Biochemist: This site on a TetR family transcriptional regulator from Pseudonocardiaceae mixes charged side chains, nonpolar patches and exposed backbone. How can a minibinder cover the greasy parts while satisfying the polar ones?

The target is: MASKRDWLDHGLDVLAAEGAQALTIERLSTRLGVTKGSFYHHFAGMGAYHQALLERFQQDNTSHHIEAAEAEPAPPEATLERLLASVMAGRRQNLETAVRAWAQRDPHVAAVLTEVDKSRMDYLESVCLRAGRTPAEARHVSQLLYVIIVGAGQTLPALSTEDVGQIYRLVLDRV

The starting binder is: MTEEEKKERAKEFEAAMDEGMKKVFAGKLTMEDYDPYEAPHIAYVRAEMNPDSTPEEKERAFRAASRAFEKIKRVLEALDS

Computed backbone of the complex, before any changes:
Amino acid sequence: MASKRDWLDHGLDVLAAEGAQALTIERLSTRLGVTKGSFYHHFAGMGAYHQALLERFQQDNTSHHIEAAEAEPAPPEATLERLLASVMAGRRQNLETAVRAWAQRDPHVAAVLTEVDKSRMDYLESVCLRAGRTPAEARHVSQLLYVIIVGAGQTLPALSTEDVGQIYRLVLDRV
Amino acid sequence: MTEEEKKERAKEFEAAMDEGMKKVFAGKLTMEDYDPYEAPHIAYVRAEMNPDSTPEEKERAFRAASRAFEKIKRVLEALDS
Repeated sequence: MASKRDWLDHGLDVLAAEGAQALTIERLSTRLGVTKGSFYHHFAGMGAYHQALLERFQQDNTSHHIEAAEAEPAPPEATLERLLASVMAGRRQNLETAVRAWAQRDPHVAAVLTEVDKSRMDYLESVCLRAGRTPAEARHVSQLLYVIIVGAGQTLPALSTEDVGQIYRLVLDRV
Repeated sequence: MTEEEKKERAKEFEAAMDEGMKKVFAGKLTMEDYDPYEAPHIAYVRAEMNPDSTPEEKERAFRAASRAFEKIKRVLEALDS
């Protein structure tokens, strides 16, 4: 018997591997080895399922990265390197790309991604303030660092974690 | 209608819901267009799974789902033309 969590875990996998257009009850029930009808036991419809997926995306992909970056006390530069390594993990980049593509077609997804982007930039800004930057500098440096993360996941192929780390070092040495 | 016939019809309901969702992702329907067709199907599935549902409640839900299926089938056929 598949749980609500099982449906959501496999939905995130399908989203990352195949994109939002593959989120069908047929595809998901096949991966889970259950009937299509059991979907409606857990969810009030595909709209509710999408909402639950996006909530899981938001929780897993903001808090997890921050926790990894803060796992040990470190200078702000090392904290940023840890954050980057977490974000650049291959599976997470594929999910990010899929959600951003979905957001181009769906205003609700775009609204969720807007809040995710804000939360991530707010965290980066807090790290920049800890590094002793002025409030104005912290705002713009955090934006710069964030667009590097987003852009690094979007090139074909995506930039390696090592290369993005060197880009961070280059940037942080000059700002 | 036999239980076997109802099971086969339910598969058709499920297939129509997946096809409808594909049209939503393709931008040919909105979620607002899709939701009213899905709601009777959900009610039917839940009535079948609920041990407290009477046969009359299950039959009413099945008929409502069947009507919604016929409507979305026509919509999907029109979108494929």

Structural biologist: We can compare each step with the running best. All structures and effects here are computed, not measured.

Biochemist: What does D to N at binder position 18 do?

Structural biologist: Predicted affinity decreases. Binder D18 forms a salt bridge with target K36 and hydrogen bonds to the backbone of target I25 and E26. The neutral amide yields no reliable pose, suggesting that the charge matters.

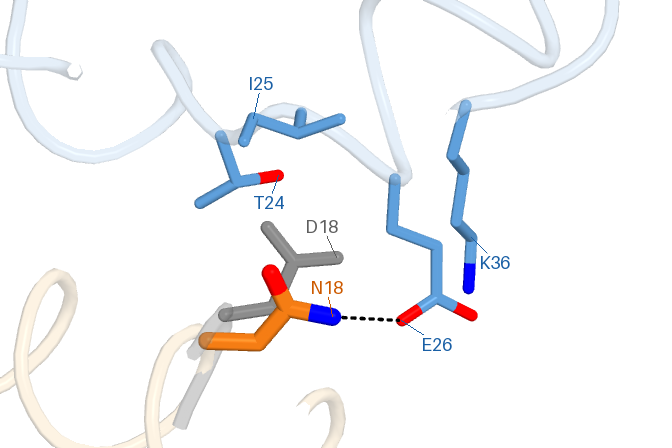
D to N at position 18, with the old side chain gray, the new one orange, and target T24, I25, E26 and K36 blue. These views use one predicted model apiece and draw its polar contacts as dashes; the discussion ignores those that don't recur across predictions.

Biochemist: And D to E at position 18?

Structural biologist: The prediction is about level. Glutamate keeps the salt bridge but loses the backbone hydrogen bonds, while binder M31 gains contact with target G47. The start remains the running best.

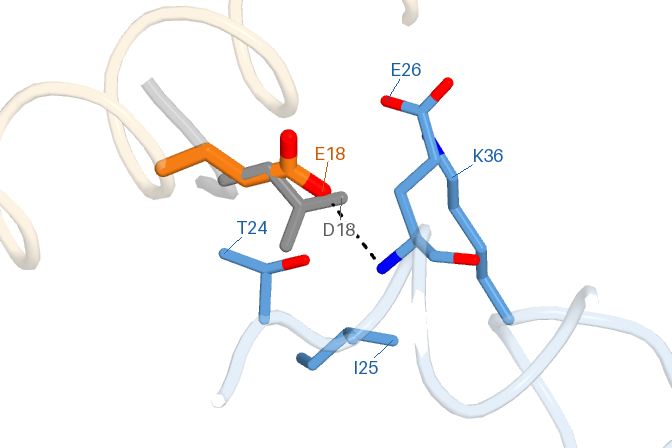
D to E at position 18, beside target T24, I25, E26 and K36.

Biochemist: What about V to W at position 45?

Structural biologist: The predicted effect is positive. Valine rests against target G37 and Y40; the broad indole also reaches target H41, which binder M49 stops touching. Covering more surface probably helps, and W45 is carried forward.

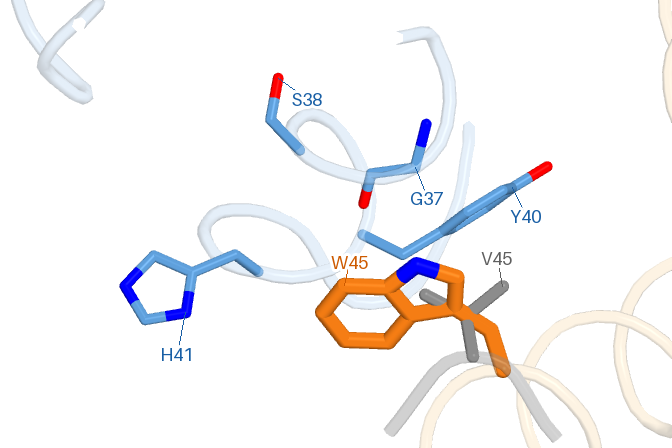
V to W at position 45, beside target G37, Y40 and H41.

Biochemist: E to S at position 14, with K to R at position 22?

Structural biologist: That pair comes out far behind in the prediction. Binder E14 and K22 lie against target K36 and T24, respectively. The variant cannot be placed reliably, and this step cannot separate the edits.

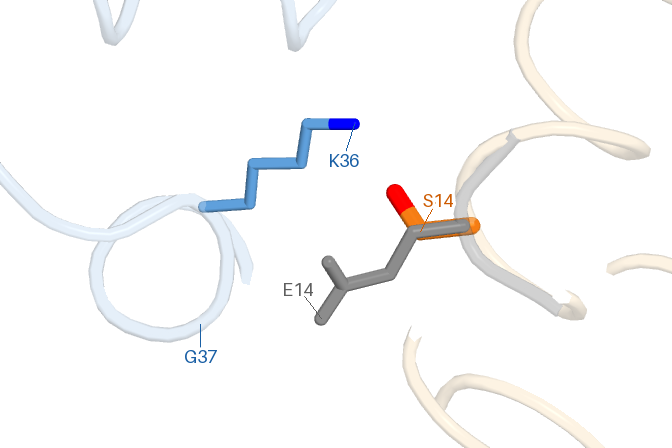
E to S at position 14, overlaid on the earlier pose near target K36 and G37.

Biochemist: D to E at position 18, together with I to V at position 42?

Structural biologist: Predicted affinity increases, and both edits join the running best. Binder V42 keeps isoleucine's contact with target Y40 and adds target A44, while binder M31 reaches target G47. Binder E18 loses aspartate's salt bridge and backbone bonds, and some packing elsewhere goes too. Since E18 alone makes little difference in the starting design, valine may be helping, but it is not isolated here.

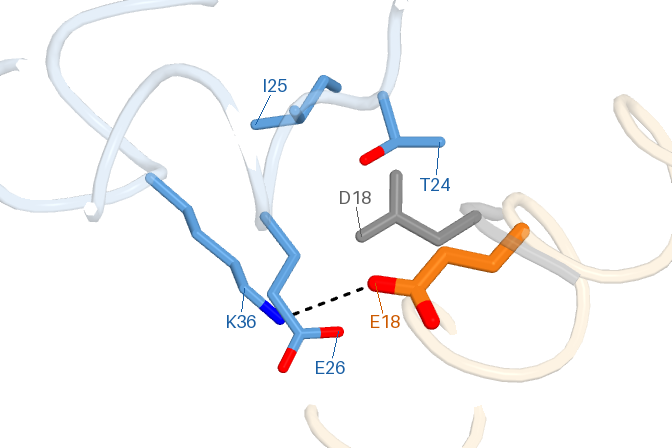
D to E at position 18, near target T24, I25, E26 and K36.

Biochemist: V to I at position 42, plus R to G at position 46?

Structural biologist: The predicted effect is strongly negative, with no dependable pose. Glycine removes the side chain that hydrogen bonds to the backbone of target Y40 and may loosen the helix. Isoleucine may forfeit target A44, so either edit could contribute.

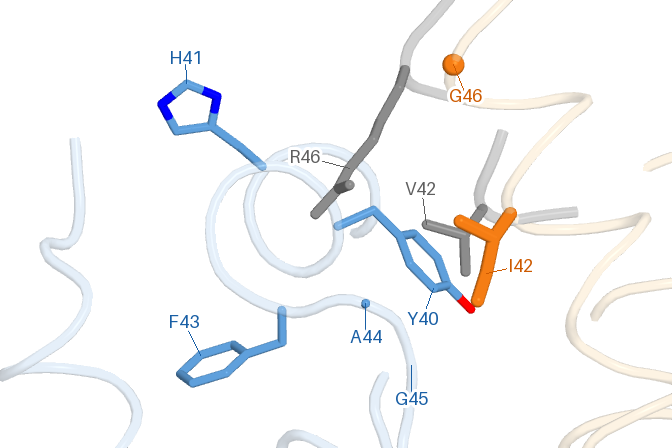
V to I at position 42 and R to G at position 46, near target Y40, H41 and A44.

Biochemist: How does M to S at position 49 fare?

Structural biologist: Predicted affinity is essentially unchanged, so methionine stays. It only grazes target H41, and serine finds no lasting partner, suggesting a peripheral position.

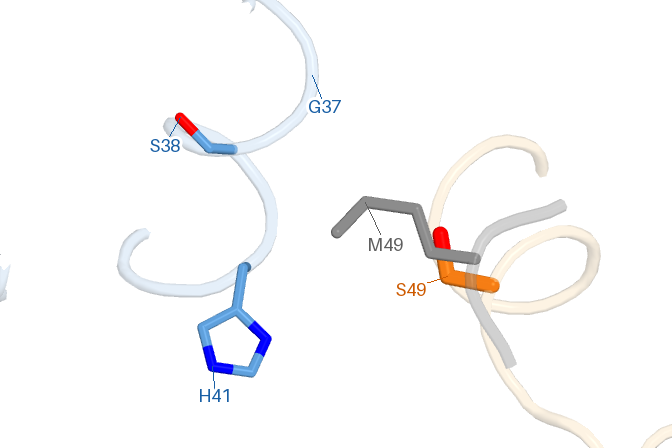
M to S at position 49, near target G37, S38 and H41.

Biochemist: R to I at position 46, with M to Y at position 49?

Structural biologist: This step comes out behind in the prediction. Neither new side chain holds a target contact. Losing arginine's bond to the backbone of target Y40 is a plausible cause, though the new tyrosine may share the blame.

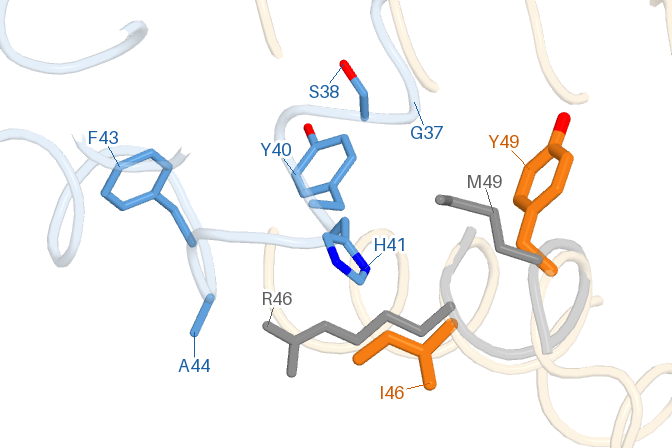
R to I at position 46 and M to Y at position 49, near target G37, Y40 and H41.

Biochemist: And R to F at position 46 alone?

Structural biologist: Predicted affinity decreases sharply, and no convincing complex emerges. Phenylalanine's ring cannot replace the hydrogen bond to the target backbone. Together with the glycine and isoleucine variants, this suggests a need for a long hydrogen bond donor.

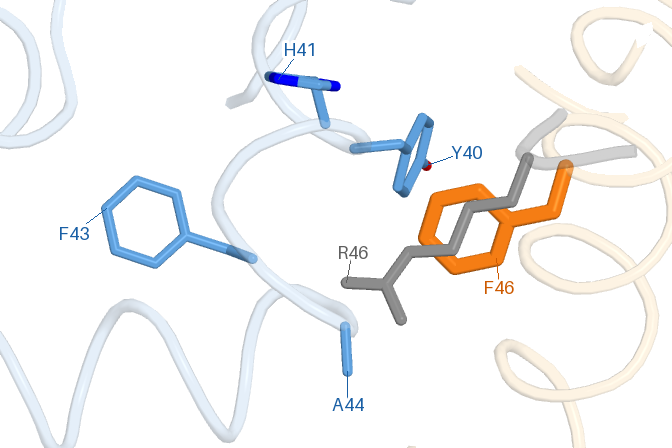
R to F at position 46, beside target Y40, H41, F43 and A44.

Biochemist: What happens with M to L at position 31?

Structural biologist: The predicted effect is negative. Both residues touch target G47 and H50, so the local contacts do not explain it. Elsewhere, binder H41 loses its hydrogen bond to target Y40, perhaps through a small shift in fit.

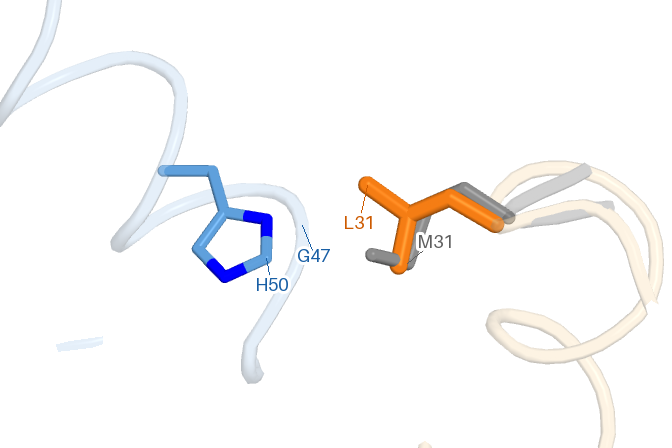
M to L at position 31, beside target G47 and H50.

Biochemist: M to F at position 31, with V to I at position 42?

Structural biologist: In the prediction, this comes out far behind. Binder M31 meets target G47 and H50, and binder V42 meets target Y40 and A44. Larger residues might crowd either spot, but there is no trustworthy pose to show it.

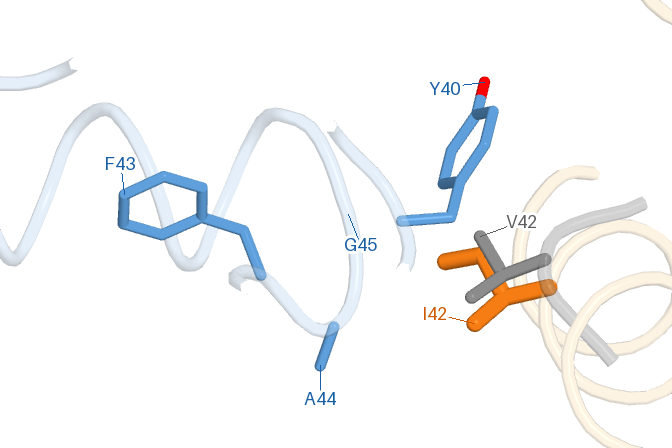
V to I at position 42, near target Y40, F43, A44 and G45.

Biochemist: What about F to L at position 25?

Structural biologist: Leucine comes out ahead in the prediction and enters the running best. It keeps target A20 and Q21 and trades target H50 for L23, while its backbone hydrogen bonds to target Q21 and R105. Binder E18 also gains bonds to target T24 and the backbone of target E26. The smaller side chain may let the first helix settle more snugly.

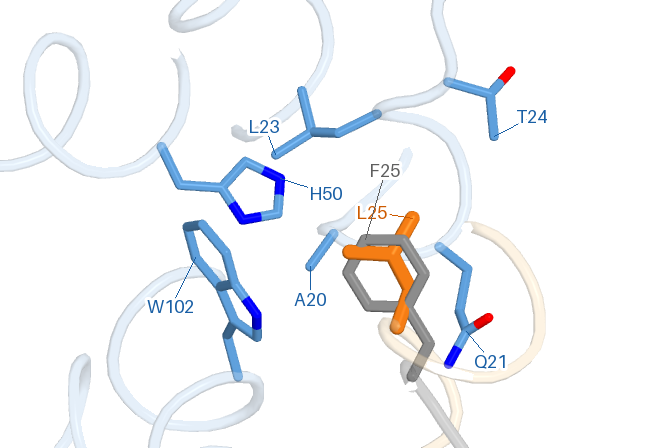
F to L at position 25, among target A20, Q21, L23 and H50.

Biochemist: M to S at position 21?

Structural biologist: Here predicted affinity decreases. Binder M21 nestles against target M46, which serine scarcely reaches, and binder E38 loses its packing there too. That patch seems to need nonpolar cover.

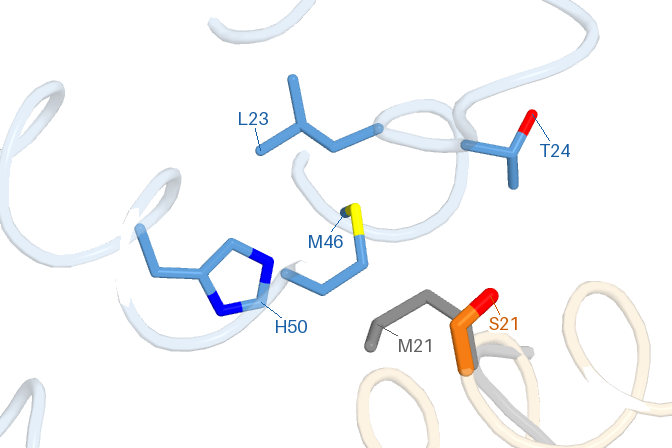
M to S at position 21, near target L23, M46 and H50.

Biochemist: And M to D at position 21?

Structural biologist: The predicted effect is large and negative. Aspartate still touches target M46, though binder M31 loses target H50. Stripping water from a charge to set it against a greasy side chain probably costs more than leaving a gap.

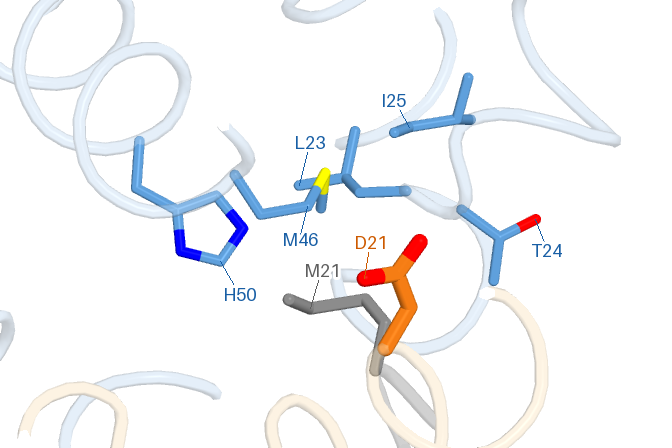
M to D at position 21, near target L23, M46 and H50.

Biochemist: What does W to V at position 45 do now?

Structural biologist: It comes out behind in the prediction. Both residues contact target G37 and Y40, and binder M49 regains target H41, so the partners alone do not explain it. Tryptophan's broader face presumably covers the patch better.

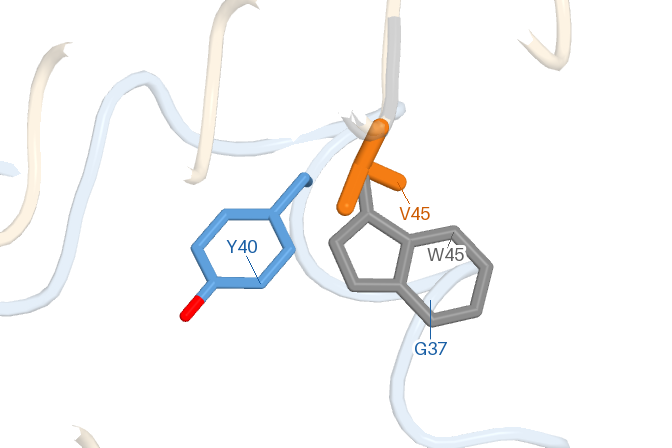
W to V at position 45, beside target G37 and Y40.

Biochemist: E to S at position 14, by itself?

Structural biologist: Predicted affinity decreases steeply, leaving the binder's placement uncertain. Binder E14 forms a salt bridge with target K36 that a short, neutral serine cannot make. This edit could also account for the earlier result with R at position 22.

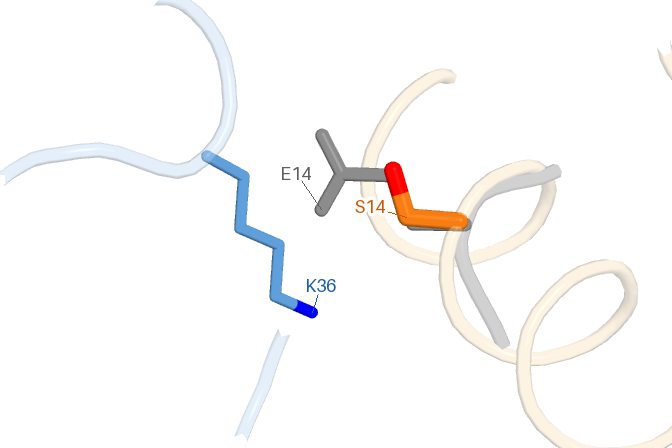
E to S at position 14, beside target K36.

Biochemist: K to T at position 22, with V to W at position 42?

Structural biologist: The pair has a strongly negative predicted effect and no credible pose. Binder K22 only brushes target Q21 and T24, whereas binder V42 sits against target Y40 and A44. I suspect crowding by tryptophan, but the edits are not separated.

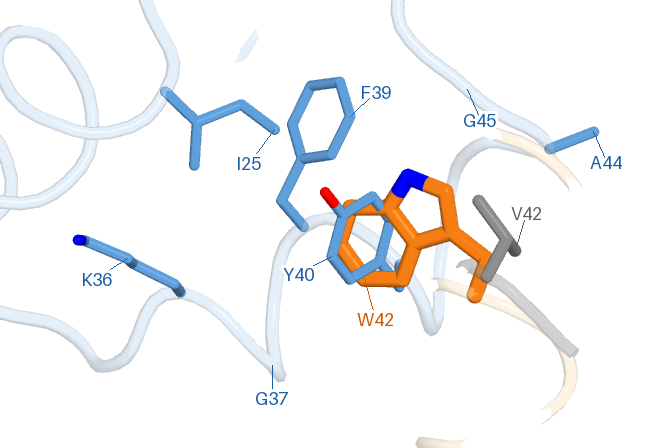
V to W at position 42, overlaid on the earlier pose near target Y40, A44 and G45.

Biochemist: And H to M at binder position 41?

Structural biologist: Methionine comes out behind in the prediction. Histidine both leans on target Y40 and hydrogen bonds to it, while methionine keeps neither contact. Binder E38 and V42 also lose packing against target M46 and A44, respectively, so the polar ring may help seat the second helix.

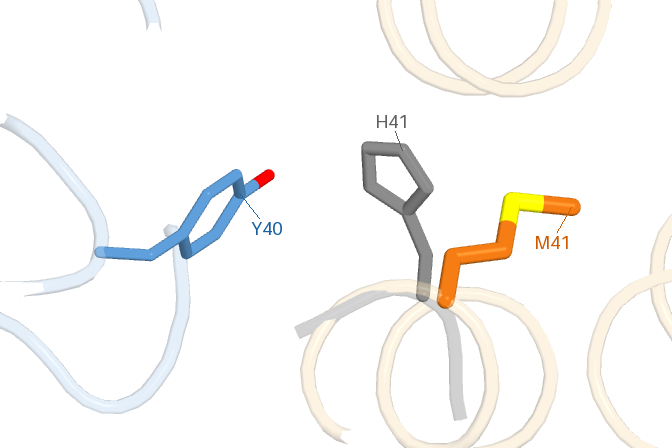
H to M at binder position 41, beside target Y40.

Biochemist: Which design is best overall?

Structural biologist: The one carrying E18, L25, V42 and W45. It comes out far ahead of the start in the prediction, with a confidently modelled interface.

Its sequence is: MTEEEKKERAKEFEAAMEEGMKKVLAGKLTMEDYDPYEAPHVAYWRAEMNPDSTPEEKERAFRAASRAFEKIKRVLEALDS

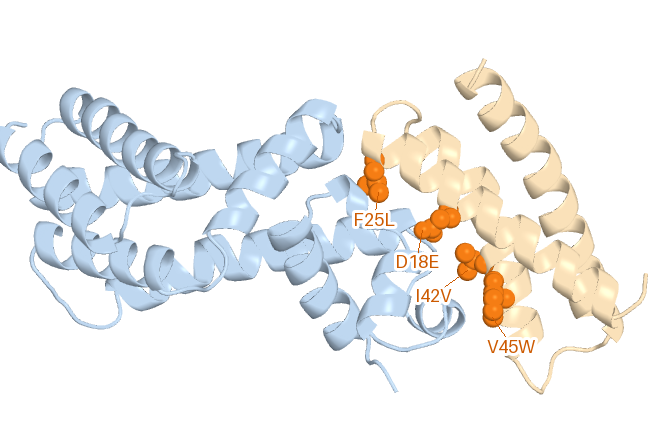
The final complex, with the target pale blue, the binder pale orange and side chains that differ from the start as orange spheres.

Biochemist: So what does this target want from a binder?

Structural biologist: On the binder's first helix, the predictions favor glutamate at 14 for target K36, an acid at 18 near target T24 and the E26 backbone, nonpolar methionine at 21 against target M46, and leucine at 25 beside target A20, Q21 and L23.

On the second helix, they favor methionine at 31 and a cluster around target Y40: a hydrogen bonding histidine at 41, a compact valine at 42, a broad tryptophan at 45 and an arginine at 46 reaching the backbone. Binder E38 bonds to the backbone of target M46, though no edit tests it.

They disfavor neutralizing 14 or 18, putting a small polar residue or especially an acid at 21, and replacing the hydrogen bonding side chains at 41 or 46 with nonpolar ones. Leucine at 31 is also disfavored, and extra bulk at 31 or 42 looks risky, though that evidence comes only from paired edits.